Side-chain requirements for a minibinder against lipopolysaccharide heptosyltransferase 1

This site on bacterial lipopolysaccharide heptosyltransferase 1 poses a mixed chemical problem. A strand edge offers backbone hydrogen bonds, while the surrounding helices and loops present aliphatic and aromatic side chains interspersed with charged ones. A binder has to cover the nonpolar surface without leaving polar groups stranded away from water. The variants compared here derive from an 89-residue minibinder. All structures and binding outcomes described are computational predictions, not measurements.

Target sequence: MKICLVKTSSMGDIIHTLPALTDALNVLPNLQVDWVVEENFSEIPKWHSAVNRVIPIALRRWRKFPFSVKNRNEWKIYRTLLQKNAMMR

Starting binder sequence: DEIIKPIQEYPDGTKAVVEFKDDKPIKLDLFDKNGNLIADFPFEYKNGSDDPIRVIYPYDDNKEDKSVFEKLKKKHKLPFKIVIKKSKQ

Backbone model:
């Protein structure tokens, strides 16, 4: 079984989620978790064996500096994805 | 109202696009390396909080998944919403 867990902050809340994942593994031994997390906390989900993939997102950085480290190439890529997605809808 | 959609690319070719409105993240889209939308979810906020609530998205439509995660949510007093999303395979 595969789930996507979206818990981006805080550090304490992320850590407190780990015992819940351990209990989930006891009932669902094939559990795989993809975890969407704030980039500053991305190392913590890697601690747990149920975590298949960590998806770090830069919510804090994007909120404060939307055009800074993200270069114009990333913005161009986004426009291409929007055109492709609109054609499918 | 200013809408900003920064993008982050990961080493495996997947891409995350976060939509901001009024300095708050309101939506996340995940695309695979080929540009196909593989997951999308709104960020939800509890009564004036600046922090989004935790969300679990099962990739597979499994009735047992919801029961397990509802029990875990209750046992650990986790403040998250469980959304079941059908697989598009």
């Amino acid at each position: 079984m595969k789930i996507c867990l979206v818990k981006t902050s805080s550090m304490g809340d992320i850590i407190h989620t780990l015992p819940a994942l351990t209990d989930a593994l006891n009932v669902l031994p094939n559990l795989q978790v993809d975890w969407v997390v704030e980039e500053n906390f991305s190392e913590i989900p890697k601690w747990h064996s149920a975590v298949n993939r960590v998806i770090p997102i830069a919510l804090r950085r994007w909120r404060k500096f939307p055009f800074s480290v993200k270069n114009r190439n990333e913005w161009k890529i986004y426009r291409t994805l929007l055109q492709k997605n609109a054609m499918m809808r | 109202d200013e809408i900003i959609k920064p993008i982050q690319e990961y080493p495996d070719g997947t891409k995350a696009v976060v939509e901001f409105k009024d300095d708050k993240p309101i939506k996340l889209d995940l695309f695979d390396k080929n540009g196909n939308l593989i997951a999308d979810f709104p960020f939800e906020y509890k009564n004036g909080s600046d922090d989004p609530i935790r969300v679990i998205y099962p990739y597979d439509d499994n009735k047992e998944d919801k029961s397990v995660f509802e029990k875990l949510k209750k046992k650990h007093k986790l403040p998250f919403k469980i959304v079941i999303k059908k697989s598009k395979q």

In the starting model, binder strand 5 pairs with the target backbone at C4 and V6. The binder's first strands cover target L59, W62 and the loop around Y78, and its helix lies along target residues P19 to L28. Each trial modifies the current lead, the best design so far, which is initially the starting binder. Substitutions always refer to the binder.

Trial 1 combines N34I in a loop with V68L in the helix, and the pair is predicted to be harmless, with no real gain. Binder position 34 hydrogen-bonds to target K84 through its backbone, so isoleucine can preserve that bond. The new leucine keeps valine's contact with target L28 but loses target V27. Neither substitution is carried forward.

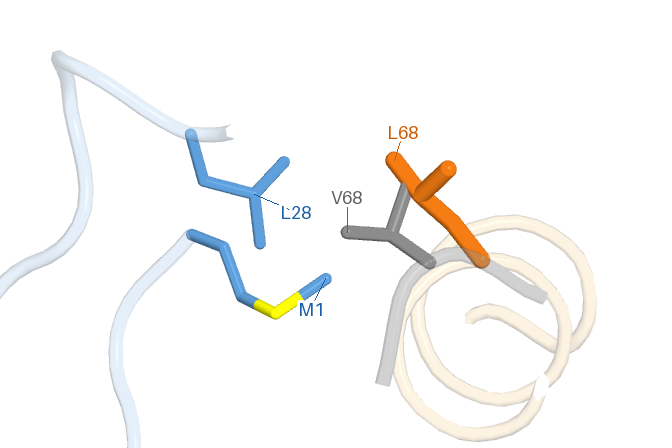
V68L near target M1 and L28, with the old side chain in gray, the new one in orange and target residues in blue. The close-ups each come from a single predicted structure, whose polar contacts are dashed; only those that persist from model to model count as bonds in the text.

Trial 2 makes the loop substitution Y59P, with a neutral predicted result. The tyrosine rests against target K2, I3 and C4 and forms hydrogen bonds with target D34 and the K2 backbone. Proline, which has no backbone NH to donate, makes no lasting contact. The contacts do not explain why these losses cost so little, and the current lead stands.

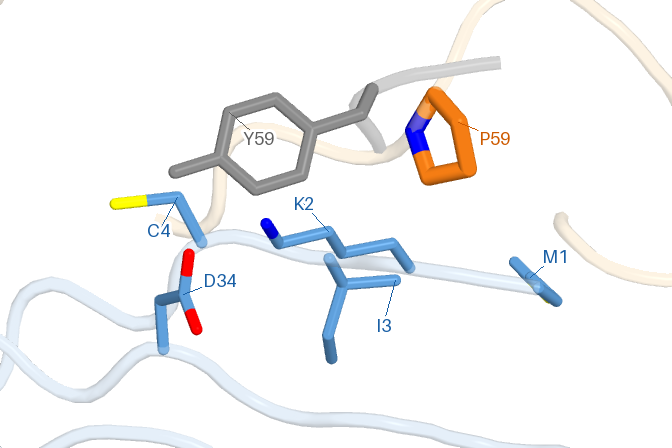
Y59P beside target M1, K2, I3, C4 and D34.

In trial 3, K15S on strand 2 is predicted to make little difference. The long lysine side chain lies against target I77 and L81, which serine does not steadily reach. Binder I7 also loses target E74 and binder V17 loses target Y78, while binder F43 gains target L59. The lysine's packing appears dispensable, but the serine is not adopted.

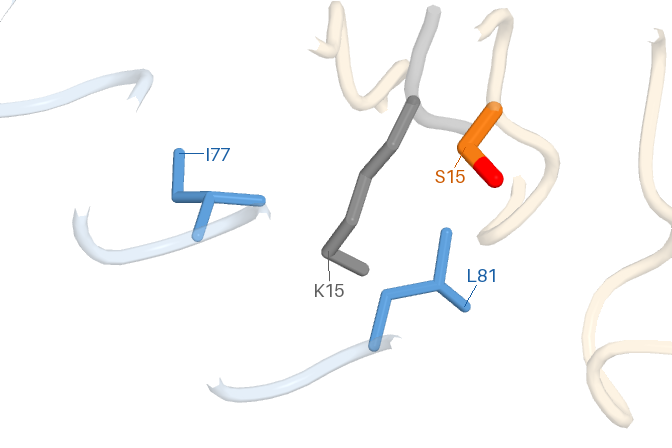
K15S with target I77 and L81.

Trial 4 reverses the charge at the same position with K15E, which is also predicted to be harmless. Glutamate gives up target I77 and L81, and binder I7 loses target E74 and Y78. Since positive, neutral and negative residues fare alike, charge here seems to matter little. The current lead keeps its lysine.

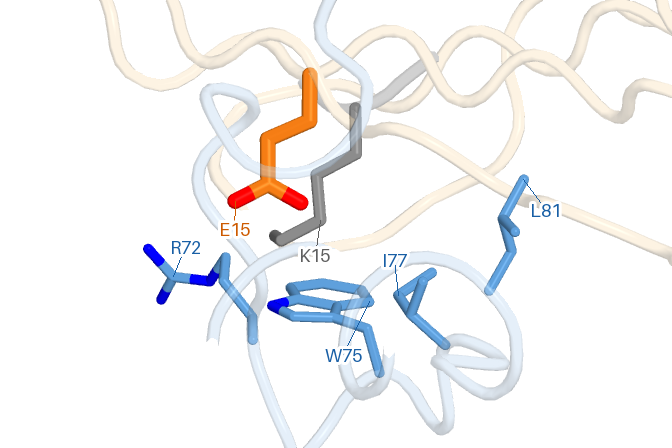
K15E with target R72, W75, I77 and L81.

Trial 5 introduces R54G on strand 5 and is predicted to be helpful. The arginine contacts target L5 and K7 and hydrogen-bonds to target T17, but it also holds a positive charge close to that of K7. Glycine only grazes target V6 and K7. Around it, binder D51 gains contact with target S9, binder P52 forms a backbone hydrogen bond to target K7, and binder V55 settles against target V6, although binder L30 loses target I55. Relief of repulsion or crowding plausibly lets this segment fit more closely. The variant becomes the current lead.

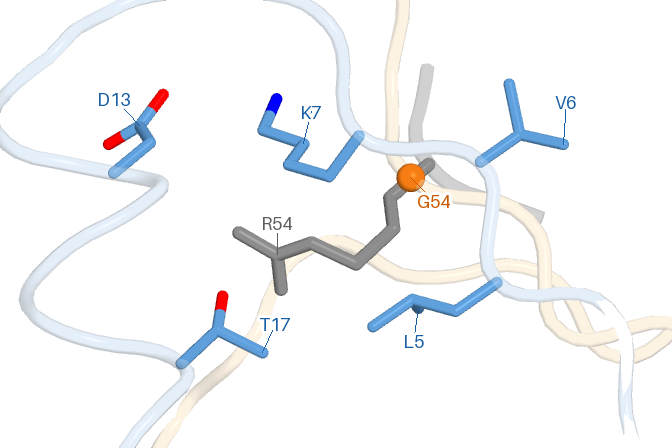
R54G among target L5, V6, K7, D13 and T17.

Trial 6 shortens a strand 1 side chain with I7V, leaving predicted binding essentially unchanged. Isoleucine contacts target E74, I77, Y78 and L81, whereas valine merely brushes the first two. As in the trials at binder position 15, some packing on this target loop seems expendable. Isoleucine stays.

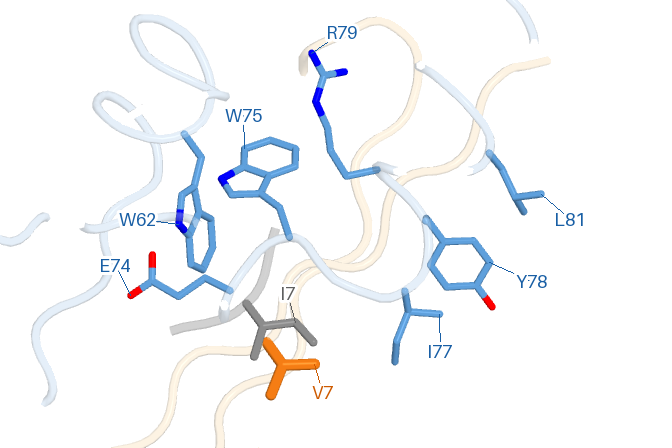
I7V facing target W62 and the loop containing E74, I77, Y78 and L81.

Trial 7 pairs P6V on strand 1 with A16L on strand 2, and together they are predicted to be very helpful. Valine retains proline's contact with target W62 and is generally better suited to a strand. Alanine hardly reaches target I57, while leucine packs against both I57 and W62. The pose shifts, bringing binder L28, I38 and F43 onto target I57, C4 and L59, respectively. Binder K5 and V17 stop packing on target Y78, and binder K15 leaves target L81. Fuller coverage of the hydrophobic patch is a likely reason for the gain, though this trial cannot divide the credit. Both substitutions enter the current lead.

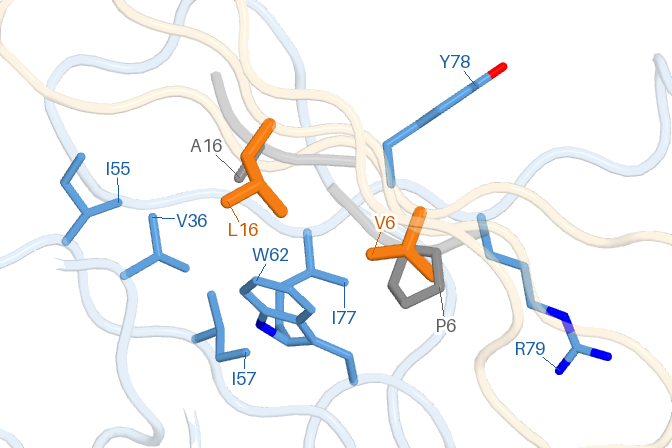
P6V and A16L with target residues including I55, I57, W62 and I77.

In trial 8, V6G removes the new valine's side chain and is predicted to be strongly harmful. Glycine makes only marginal contact with target W62, and the pose shifts again. Binder L16 loses target W62, and binder L28 and I38 lose target I57 and C4. Renewed contacts from binder K5 and I7 to the target loop do not compensate. Position 6 probably supports the neighboring packing through its bulk, its restraint of the backbone, or both. Valine is retained.

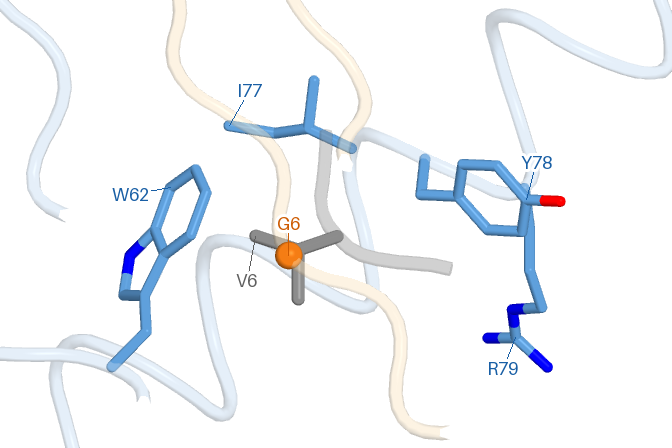
V6G with target W62, I77, Y78 and R79.

Trial 9 places P58I on strand 5, a substitution predicted to be helpful. Proline only skims target M1, K2 and I3, whereas isoleucine packs against M1. Binder Y57 gains packing on target C4, and binder F80 reaches target L5 and T17. In exchange, binder I38 and I56 lose target C4 and I3, and binder Y59 loses its backbone hydrogen bond with target K2. A branched, strand-favoring hydrophobic residue may suit this end of the paired strands better than proline. This variant is now the current lead.

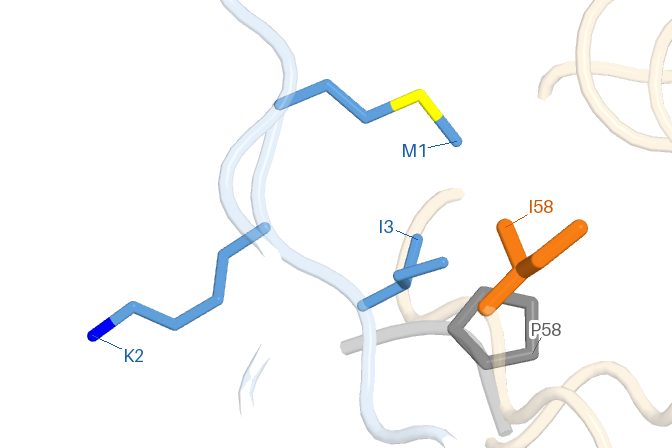
P58I beside target M1, K2 and I3.

Trial 10 tests F20Q on strand 2, and the predicted effect is harmful. The phenyl ring lies against target L59, W62 and R63, while glutamine keeps only faint contact with L59 and W62. A flexible polar amide is presumably a poor replacement for a broad nonpolar face on this target helix. The substitution is set aside.

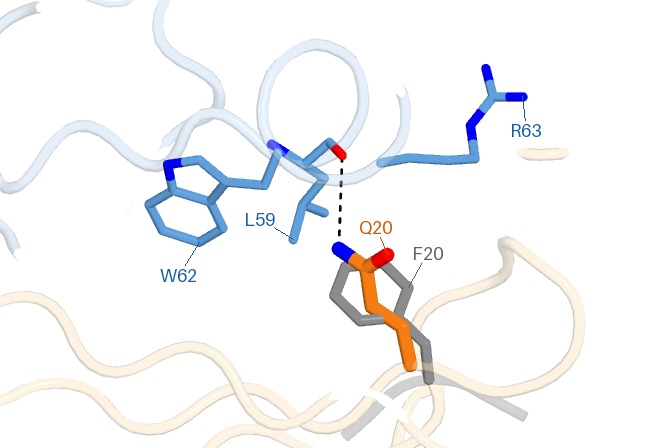
F20Q against target L59, W62 and R63.

The strand 1 substitution I3T, in trial 11, is predicted to be harmless but brings no advantage. Isoleucine is only just in touch with target T80 and L82, and threonine has no persistent partner. This peripheral position seems to have little to lose, and the current lead is unchanged.

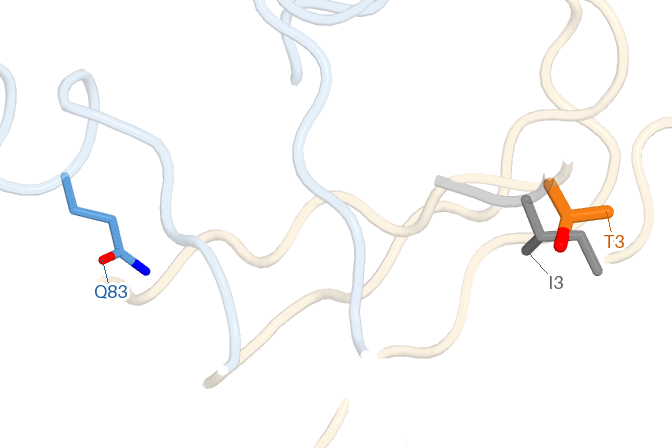
I3T near target Q83.

Trial 12 makes the loop substitution F43L and is predicted to be very harmful. Phenylalanine packs against target L59, whereas leucine loses that contact and only grazes target V6. Both residues are hydrophobic, which suggests that the ring's reach or shape matters. The lost contact alone does not readily explain so large an effect. Phenylalanine remains in place.

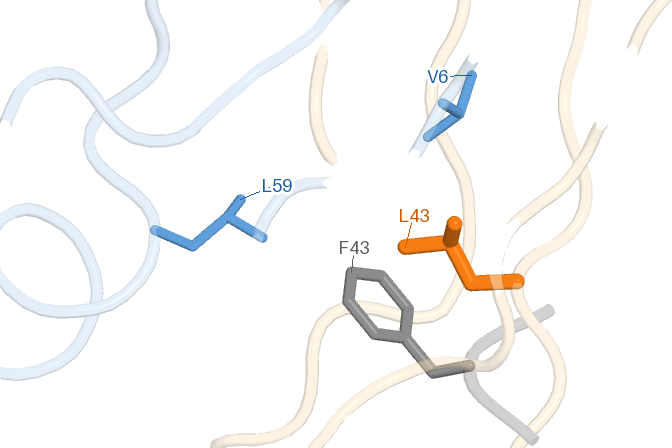
F43L with target V6 and L59.

Trial 13 returns to position 59 with Y59I, which is predicted to be harmful. In the current lead, tyrosine rests on target I3 and C4. Isoleucine instead covers target K2 and I3 and restores the backbone hydrogen bond with K2, while binder I38 and I56 regain target C4 and I3. These contacts do not account for the decline. Proline was tolerated here in the starting design, so a general need for an aromatic ring cannot be inferred either. Tyrosine is kept.

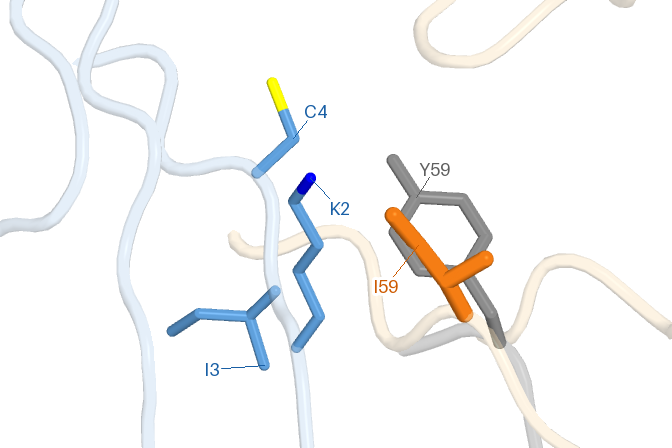
Y59I beside target K2, I3 and C4.

Trial 14 joins D51G in a loop with F69S in the helix, a combination predicted to be harmful. The aspartate contacts target S9 and S10 and hydrogen-bonds to S9, despite lying near the like charge of target D13. Glycine leaves only glancing contacts there. The phenylalanine sits among target M1, I3, L28 and L31, none of which serine steadily engages. Either loss could be responsible, and neither substitution is carried forward.

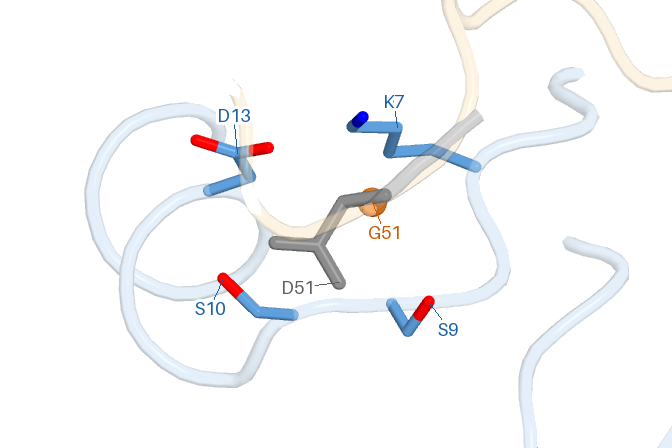
D51G with target K7, S9, S10 and D13.

In trial 15, the loop substitution D12N has no appreciable predicted effect. A salt bridge to target R53 becomes a hydrogen bond, and binder V6 loses contact with target I77. A neutral polar partner appears sufficient for this arginine, though the current lead keeps its aspartate.

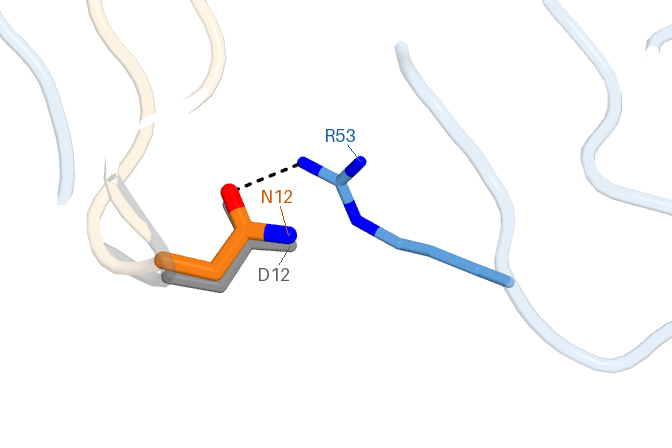
D12N opposite target R53.

Trial 16 trims strand 1 with I4V, and the change is predicted to be harmful. Both isoleucine and valine lie against target R79, so the contacts offer no clear explanation. The extra carbon of isoleucine might cover more of the arginine's aliphatic stem. Valine is not adopted.

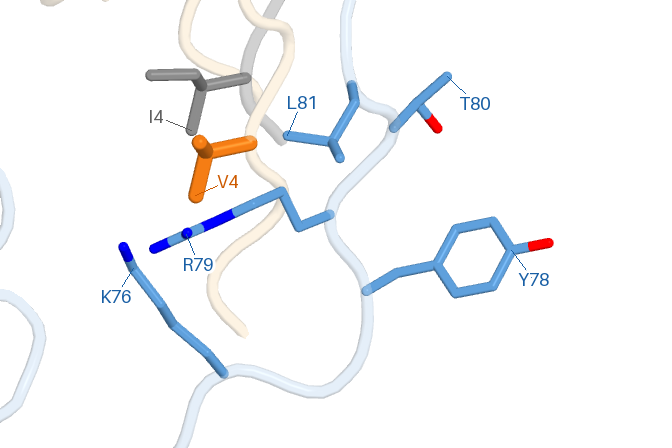
I4V with target K76, Y78, R79, T80 and L81.

Trial 17 adds a hydroxyl on strand 4 through F41Y, which is predicted to be harmless, without benefit. Either ring packs against target V6, while elsewhere the binder's own V6 loses target I77. The preserved ring contact probably explains the tolerance, and the current lead stands.

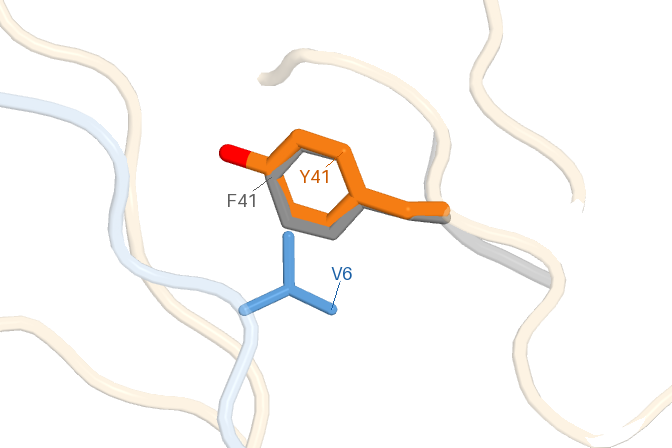
F41Y against target V6.

The best design overall is the lead from trial 9, carrying P6V, A16L, R54G and P58I. Its predicted binding is far better than that of the starting design, and its interface is modelled with confidence.

Final binder sequence: DEIIKVIQEYPDGTKLVVEFKDDKPIKLDLFDKNGNLIADFPFEYKNGSDDPIGVIYIYDDNKEDKSVFEKLKKKHKLPFKIVIKKSKQ

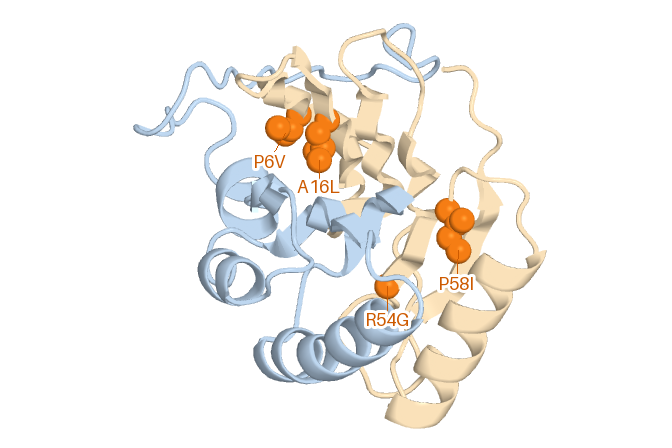
The final complex, with the target in pale blue, the binder in pale orange and side chains that differ from the start as orange spheres.

The predictions favor thorough nonpolar coverage of target I57, L59 and W62, supplied by binder V6, L16 and V18 and by aromatic rings at binder positions 20 and 43. They also favor backbone pairing of binder V55 and Y57 with target V6 and C4, flanked by glycine rather than arginine at binder position 54 and isoleucine rather than proline at 58. Binder I4 and Y59 are preferred to valine and isoleucine, respectively, for reasons the contacts leave open. The polar contact of binder D51 and the hydrophobic packing of binder F69 are worth keeping, although they are tested only together.

The models allow more freedom at binder positions 3, 7 and 15, and they accept asparagine at 12 and tyrosine at 41. They disfavor a bulky positive residue beside target K7, glycine at binder position 6, and smaller or more polar replacements for the rings that meet target L59.